Substitutions in a nanobody modeled against an Algoriphagus host attachment protein

The starting design was a 115-residue nanobody set against a host attachment protein from Algoriphagus, possibly a single domain of it. All structures and binding outcomes described here were computed, and none was measured. Residues are numbered sequentially along each chain, without an antibody numbering scheme.

Target: METKENKKLGVWMDQSHAFLISCENHQASLLEEVESPVESMVRYPGETDSKIRVGSTHAASNNEIKTNHIHQEQVKRYFSLLEDKLAGYDEILLSGPGVLKTQFLKQISSNKAFSKVKVHTVDADKMTSNQLLAFVKNHFS

Starting nanobody: EVQLVESGGGLVQTGDSLRLSCAASGSNIRVLRAAWFRQAPGKQRELVARVYGSGGPYYADFAKVRFTISRDTAKQTVYLQMSSLRPEDTAVYYCAVKYFGEPYWGQGTQVTVSS

Co-folded model of the target and the binder:
Amino acid sequence: METKENKKLGVWMDQSHAFLISCENHQASLLEEVESPVESMVRYPGETDSKIRVGSTHAASNNEIKTNHIHQEQVKRYFSLLEDKLAGYDEILLSGPGVLKTQFLKQISSNKAFSKVKVHTVDADKMTSNQLLAFVKNHFS
Amino acid sequence: EVQLVESGGGLVQTGDSLRLSCAASGSNIRVLRAAWFRQAPGKQRELVARVYGSGGPYYADFAKVRFTISRDTAKQTVYLQMSSLRPEDTAVYYCAVKYFGEPYWGQGTQVTVSS
Repeated sequence: METKENKKLGVWMDQSHAFLISCENHQASLLEEVESPVESMVRYPGETDSKIRVGSTHAASNNEIKTNHIHQEQVKRYFSLLEDKLAGYDEILLSGPGVLKTQFLKQISSNKAFSKVKVHTVDADKMTSNQLLAFVKNHFS
Repeated sequence: EVQLVESGGGLVQTGDSLRLSCAASGSNIRVLRAAWFRQAPGKQRELVARVYGSGGPYYADFAKVRFTISRDTAKQTVYLQMSSLRPEDTAVYYCAVKYFGEPYWGQGTQVTVSS
């Protein structure tokens, strides 16, 4: 009989980022940072900080309907990207503020590939990096 | 307590190569999203190259052919290999790392390319 390791993943997500945190041997570390397509137009600091971004970016309020459609499509792409990265884990801690994680949970719950995955959902506001790593470590300990 | 330390700068001649290194230290830091910027005297800081997690690198037009960004995730180090250096590449080169969405900057390393 083959020994199967229990693969555990912590996820903290909001509309801007998802932080994927591995937890092995009682140690948590950032495995991957997924930038949301909705917010992925953010540039590195120092090149286009707030002054330039305000001057070069157009927020067209008269395109709200088109913006909402694009937003819904980008959220679907964000969820699909995350879903691909969660494949192969046995336990998932899904955390973050607001309803976005709940919407994501609904998508993966309808996916047969996740039918045997333990998913725990926890409300969590933004934390420091060390707080988030400890949060994930403590959950899986 | 997160520190980025650049090294590998110096004075070289036109046509020479240099490899810049940026070592990240501090508990739990992971160099997954990194970039190099440069600032020449009297000019604004400009992007040279960046690398996202699983995505391929992006280069400014002046760097596309001559410069290569790479990472060593075991050493938490990002590199900039510069070849065919020109006097206009003279600048202070800075590394930047995003970690949990927050930017961190090194103090910079001087590169001077003589004619």

The nanobody's CDR3 placed Phe100 among target Phe19, Ile21, Leu30, Ser129, Leu132 and Leu133, a mostly hydrophobic patch where strands meet a helix. Its CDR1 lay along target Leu30, Glu33 and Glu35, while CDR and framework residues together met the loop carrying target Tyr44. Each mutant was made from the best design so far, called the incumbent, and all substitutions were in the nanobody.

Ala34Pro/Tyr52Phe changed a CDR1 alanine that grazed target Tyr44 and a CDR2 tyrosine that rested against it. Judged against the starting design, the predicted hold was looser. Pro34 still grazed that ring, but Phe52 left it and only brushed target Glu35 and Ile52, although nanobody Pro103 and Trp105 gained contact with it. Either the lost hydroxyl or proline's backbone constraint may have been responsible.

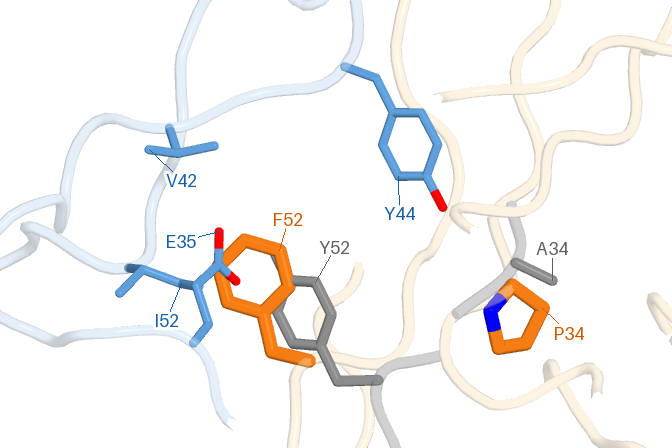
Ala34Pro/Tyr52Phe near target Glu35, Val42, Tyr44 and Ile52, with old side chains gray, new ones orange and target residues blue. In every panel, a dashed line is a polar contact in that particular model; some don't hold up in repeat predictions, and the text doesn't count them.

Tyr52Arg/Phe100Leu replaced the same tyrosine and the ring in the hydrophobic patch. Predicted binding was severely impaired, and the nanobody could not be placed reliably. Leucine may have filled the patch poorly, but the paired change left this unproven.

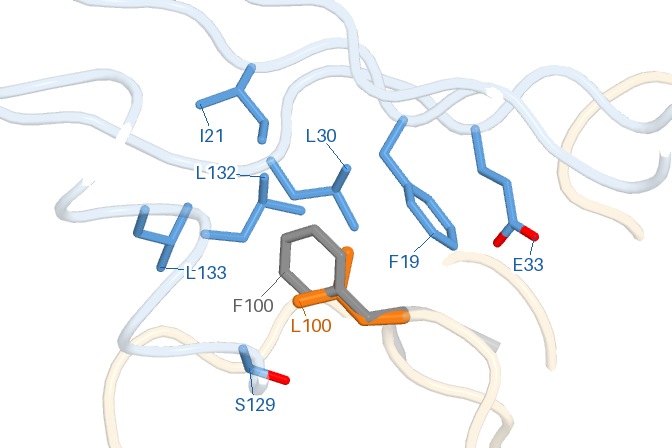
Phe100Leu with target Phe19, Ile21, Leu30, Leu132 and Leu133.

Gly101Phe added a side chain where a CDR3 glycine had made a backbone hydrogen bond to target Glu33. With it, the target was expected to be held more tightly, and this mutant became the incumbent. Phe101 lay against target Trp12, Phe19 and Lys126, probably covering aromatic surface that glycine could not reach. The pose shifted: nanobody Arg33 gained a hydrogen bond to target His17, nanobody Gly53 and Ser54 gained bonds to target Glu35, and nanobody Asn28 left target Leu133.

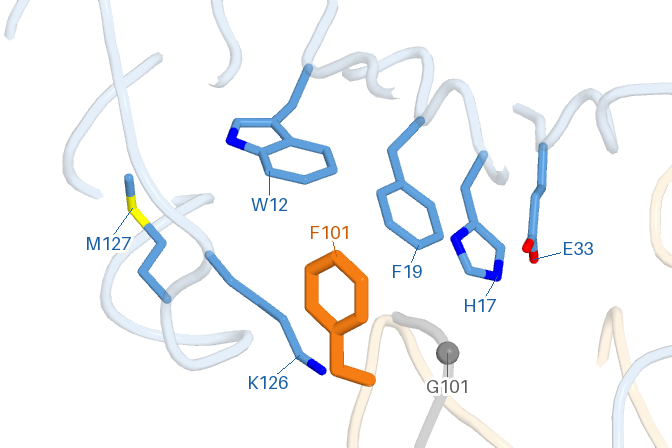
Gly101Phe with target Trp12, Phe19, Glu33 and Lys126.

Lys98Val/Phe101Met altered that new ring and a CDR3 lysine lying against target Tyr44. Relative to the incumbent, the modeled hold was far looser, with no dependable pose. Flexible methionine may have been a poor replacement for a flat ring, or β-branched valine may have disturbed the loop.

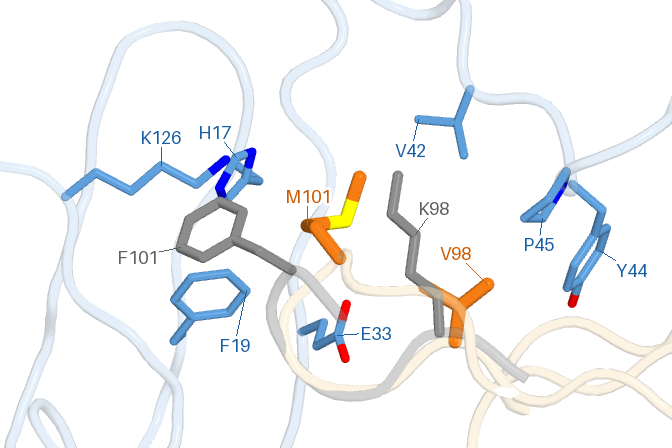
Lys98Val/Phe101Met with target Phe19, Val42, Tyr44 and Lys126.

Lys98Asp/Phe100Glu/Phe101Leu replaced the lysine beside target Tyr44 and both rings adjoining target Phe19. Computed binding was greatly impaired, and the complex had no well-defined arrangement. Burying a carboxylate in the hydrophobic patch would be costly, although its effect was not isolated.

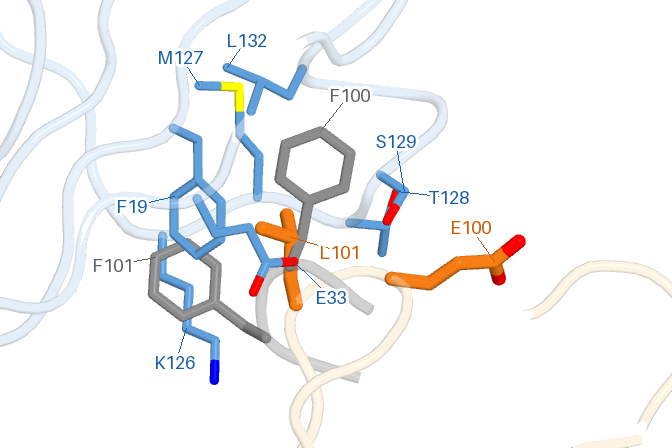
Phe100Glu and Phe101Leu with target Phe19, Lys126, Ser129 and Leu132.

Leu32Phe/Gly53Ala/Ser54Asn changed a CDR1 leucine touching target Leu30 and Glu32, and two CDR2 residues hydrogen-bonded to target Glu35. The target was predicted to be held more tightly, and all three substitutions were carried forward. Phe32 spread along target Leu30 through Glu33. Ala53 kept its backbone bond while adding contact with target Glu33 and Glu35, and Asn54 bonded to the latter's main chain. Fuller coverage of this strand plausibly outweighed hydrogen bonds lost elsewhere, including those from nanobody Arg30 and Glu102, but no single substitution could be credited.

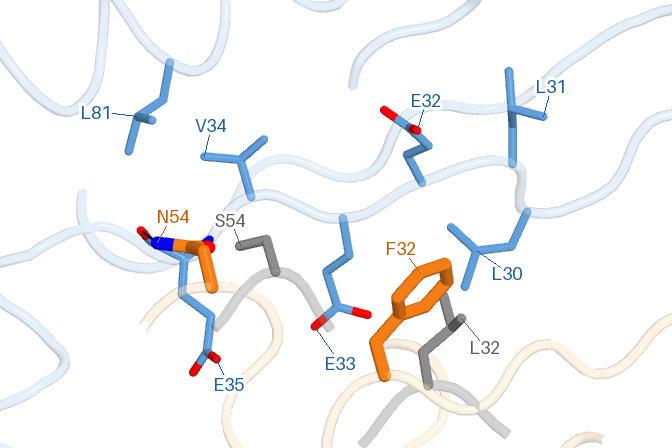
Leu32Phe and Ser54Asn along target Leu30 to Glu35.

Arg30Leu replaced a CDR1 arginine that touched target Leu30 and hydrogen-bonded to the backbone of target Leu31. The mutant's computed hold was looser than the incumbent's. The new leucine touched only target Leu31, and nanobody Arg33 lost its packing against target His17. The site apparently favored a long side chain able to donate a hydrogen bond.

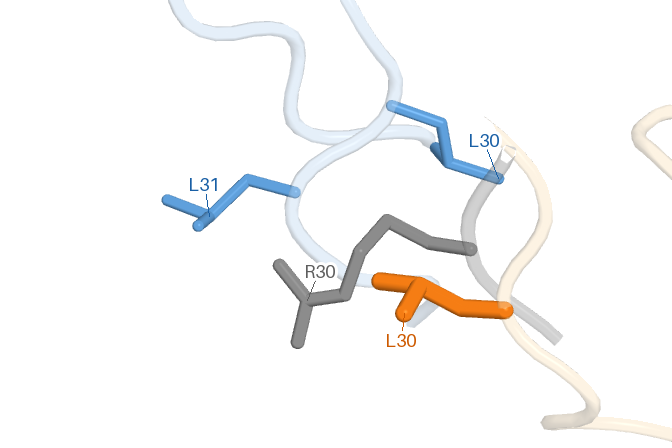
Arg30Leu with target Leu30 and Leu31.

Tyr52Asn/Phe100Gln put amides in place of the tyrosine, by then resting on target Glu35, and the ring in the hydrophobic patch. Modeled binding was badly impaired, and no credible placement emerged. Glutamine probably suited that nonpolar surface poorly, though Asn52 may also have contributed.

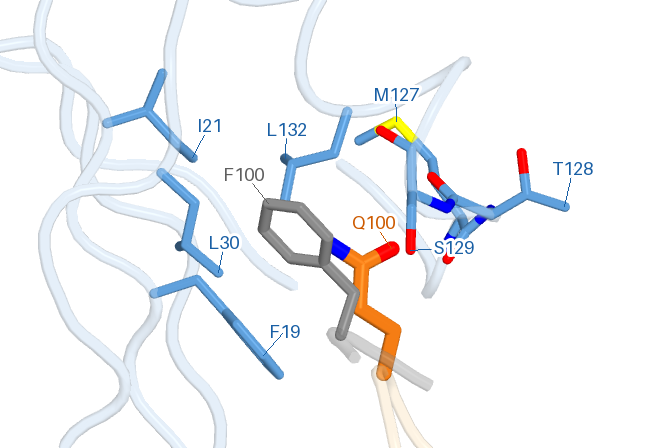
Phe100Gln with target Phe19, Ile21, Leu30 and Leu132.

Phe100Asn changed only the ring in the hydrophobic patch. The target was expected to be held much more weakly, and the pose became indeterminate. This one substitution was therefore enough, presumably because a small polar amide could not replace the ring's nonpolar packing.

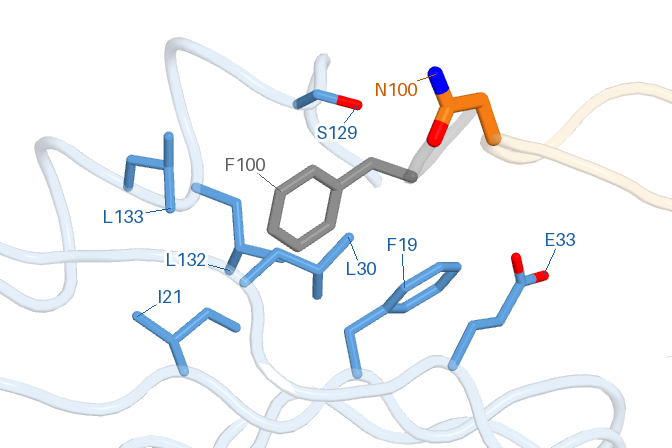
Phe100Asn with target Phe19, Ile21, Leu30, Leu132 and Leu133.

Tyr99Arg/Phe100Leu/Phe101Tyr altered a tyrosine touching target Leu30 and Ser129, along with both rings beside target Phe19. Against the incumbent, the predicted hold was far looser, and the nanobody's position was unresolved. Leu100 was shared with an earlier unplaced mutant and was a likely cause, but the added charge or hydroxyl could also have mattered.

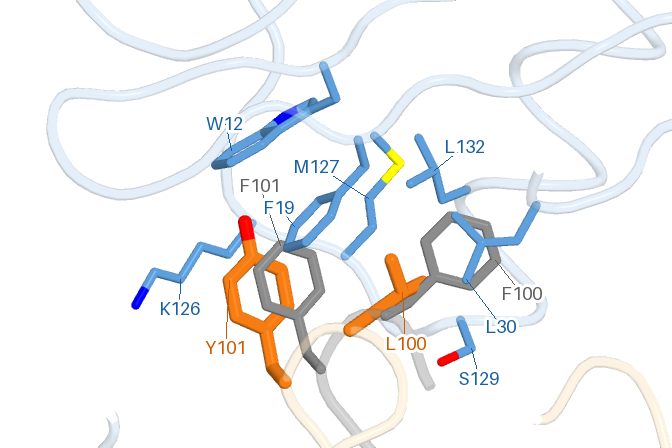
Phe100Leu and Phe101Tyr with target Trp12, Phe19, Leu30 and Lys126.

Phe32Trp enlarged the ring lying along target Leu30 through Glu33. Predicted binding was strongly impaired. Trp32 only skimmed target Leu31 to Glu33, and nanobody Arg30 lost contact with target Leu30. Nanobody Arg33 left target His17, gaining a salt bridge to target Glu35 and contact with target Val42. The indole was probably too bulky to settle against the strand and displaced its neighbors.

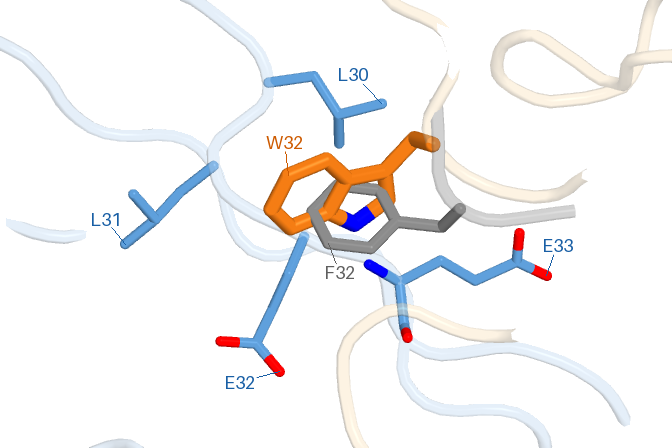
Phe32Trp with target Leu30, Leu31, Glu32 and Glu33.

Tyr52Arg/Tyr58Asp replaced CDR2 tyrosines that rested on target Glu35 and grazed target Glu47, respectively. The target was modeled as more tightly held, and this mutant became the incumbent. Arg52 only brushed target Glu35 and Asp58 made no persistent contact, so the contacts did not explain the gain. The tolerance of arginine here did point toward Leu100 as the liability in Tyr52Arg/Phe100Leu, albeit in a different background.

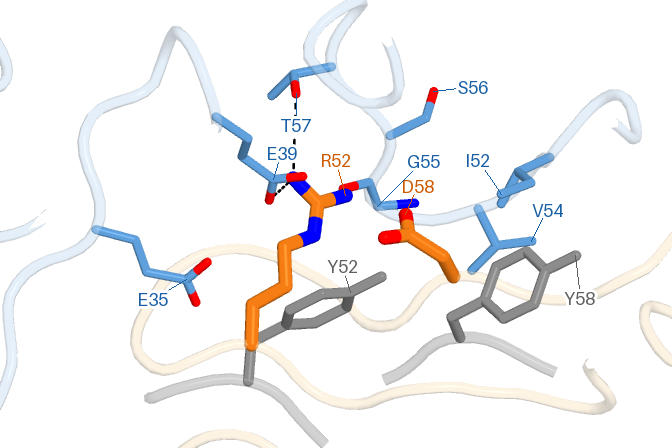
Tyr52Arg/Tyr58Asp near target Glu35, Glu39 and Ile52.

Arg52Asn/Tyr59Glu/Tyr99Gln changed that arginine near target Glu35, a tyrosine without lasting target contact, and the tyrosine touching target Leu30 and Ser129. The computed hold was much looser than the incumbent's. Asn52 settled against target Glu35 and Glu59 remained uninvolved, while Gln99 kept only target Leu30. Nanobody Arg30 lost its bond to target Leu31, and nanobody Phe32 left target Glu33. Removing the ring at position 99 may have unsettled CDR1, though the other substitutions could not be excluded.

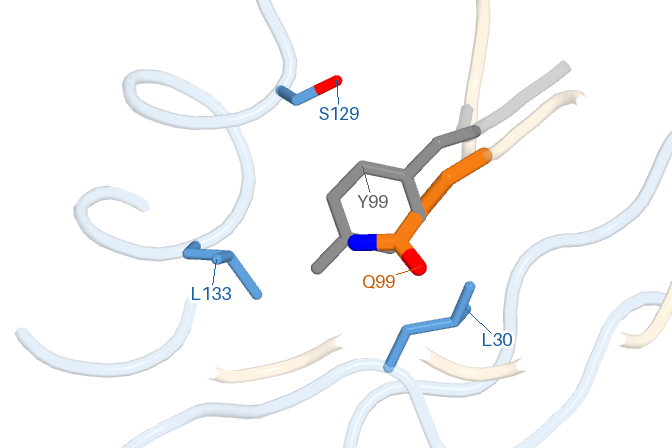
Tyr99Gln with target Leu30, Ser129 and Leu133.

Lys98Glu reversed the charge of the residue lying against target Val42 and Tyr44. Predicted binding was essentially preserved, and the incumbent was retained. Glu98 made only glancing contact with target Glu33 and Val42 through Tyr44. The positive charge thus seemed dispensable, suggesting that the earlier mutants at position 98 suffered from their accompanying substitutions or from shorter side chains.

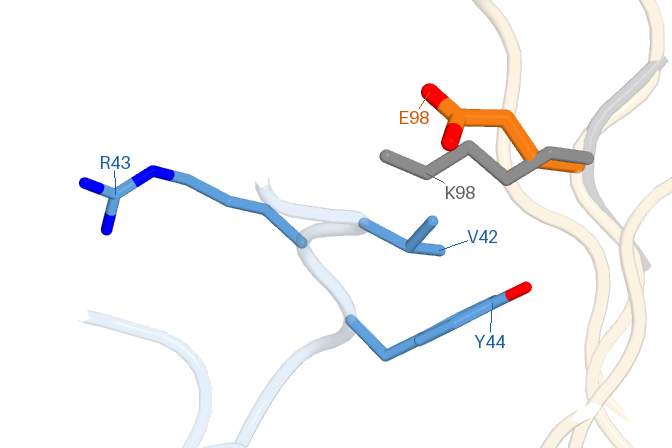
Lys98Glu with target Val42, Arg43 and Tyr44.

Asn28Leu/Arg52Val/Asn54Val replaced an asparagine touching target Ser29, the arginine near target Glu35, and the asparagine bonded to that glutamate's backbone. The target was expected to be held far more weakly. Leu28 had no stable contact, Val52 grazed target Glu35 and Ser40, and Val54 grazed target Pro37 and Arg77. Nanobody Arg30 and Ala53 lost contact with target Leu30 and Glu33, respectively. Valine's inability to form the side-chain hydrogen bond at position 54 was one plausible contributor.

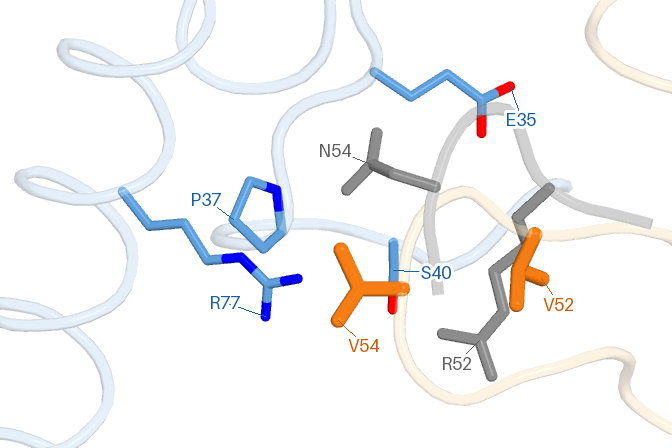
Arg52Val and Asn54Val near target Glu35, Pro37, Ser40 and Arg77, with the old nanobody superimposed on the new pose.

The best design overall carried Leu32Phe/Tyr52Arg/Gly53Ala/Ser54Asn/Tyr58Asp/Gly101Phe. Its predicted binding was far better than that of the starting design, and its interface was modeled with confidence.

Final nanobody: EVQLVESGGGLVQTGDSLRLSCAASGSNIRVFRAAWFRQAPGKQRELVARVRANGGPDYADFAKVRFTISRDTAKQTVYLQMSSLRPEDTAVYYCAVKYFFEPYWGQGTQVTVSS

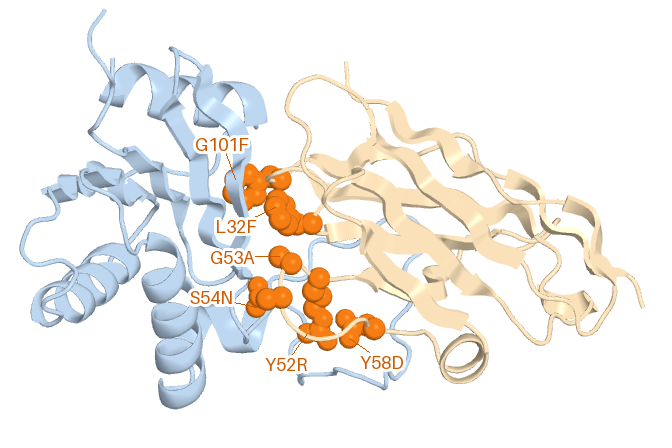
The final complex, with the target pale blue, the nanobody pale orange and side chains differing from the start shown as orange spheres.

The predictions favored adjacent phenylalanines in CDR3: Phe100 in the patch around target Phe19, Ile21, Leu30, Leu132 and Leu133, and Phe101 against target Trp12, Phe19 and Lys126. Every mutant replacing either ring, or nanobody Tyr99, fared much worse, although only position 100 was replaced alone. Along target Leu30 to Glu35, they favored a hydrogen-bonding arginine at nanobody position 30 and phenylalanine at 32, the latter introduced together with a small alanine at 53 and a polar asparagine at 54. Nanobody Arg33, paired with target His17 and Glu33, and the framework contacts with the target's Tyr44 loop were present but untested. Position 98 accepted either charge, and the benefit of Arg52 with Asp58 remained unexplained. The predictions argued against small or polar residues at position 100, tryptophan at 32, and trading hydrogen bonds to the target's backbone for aliphatic side chains.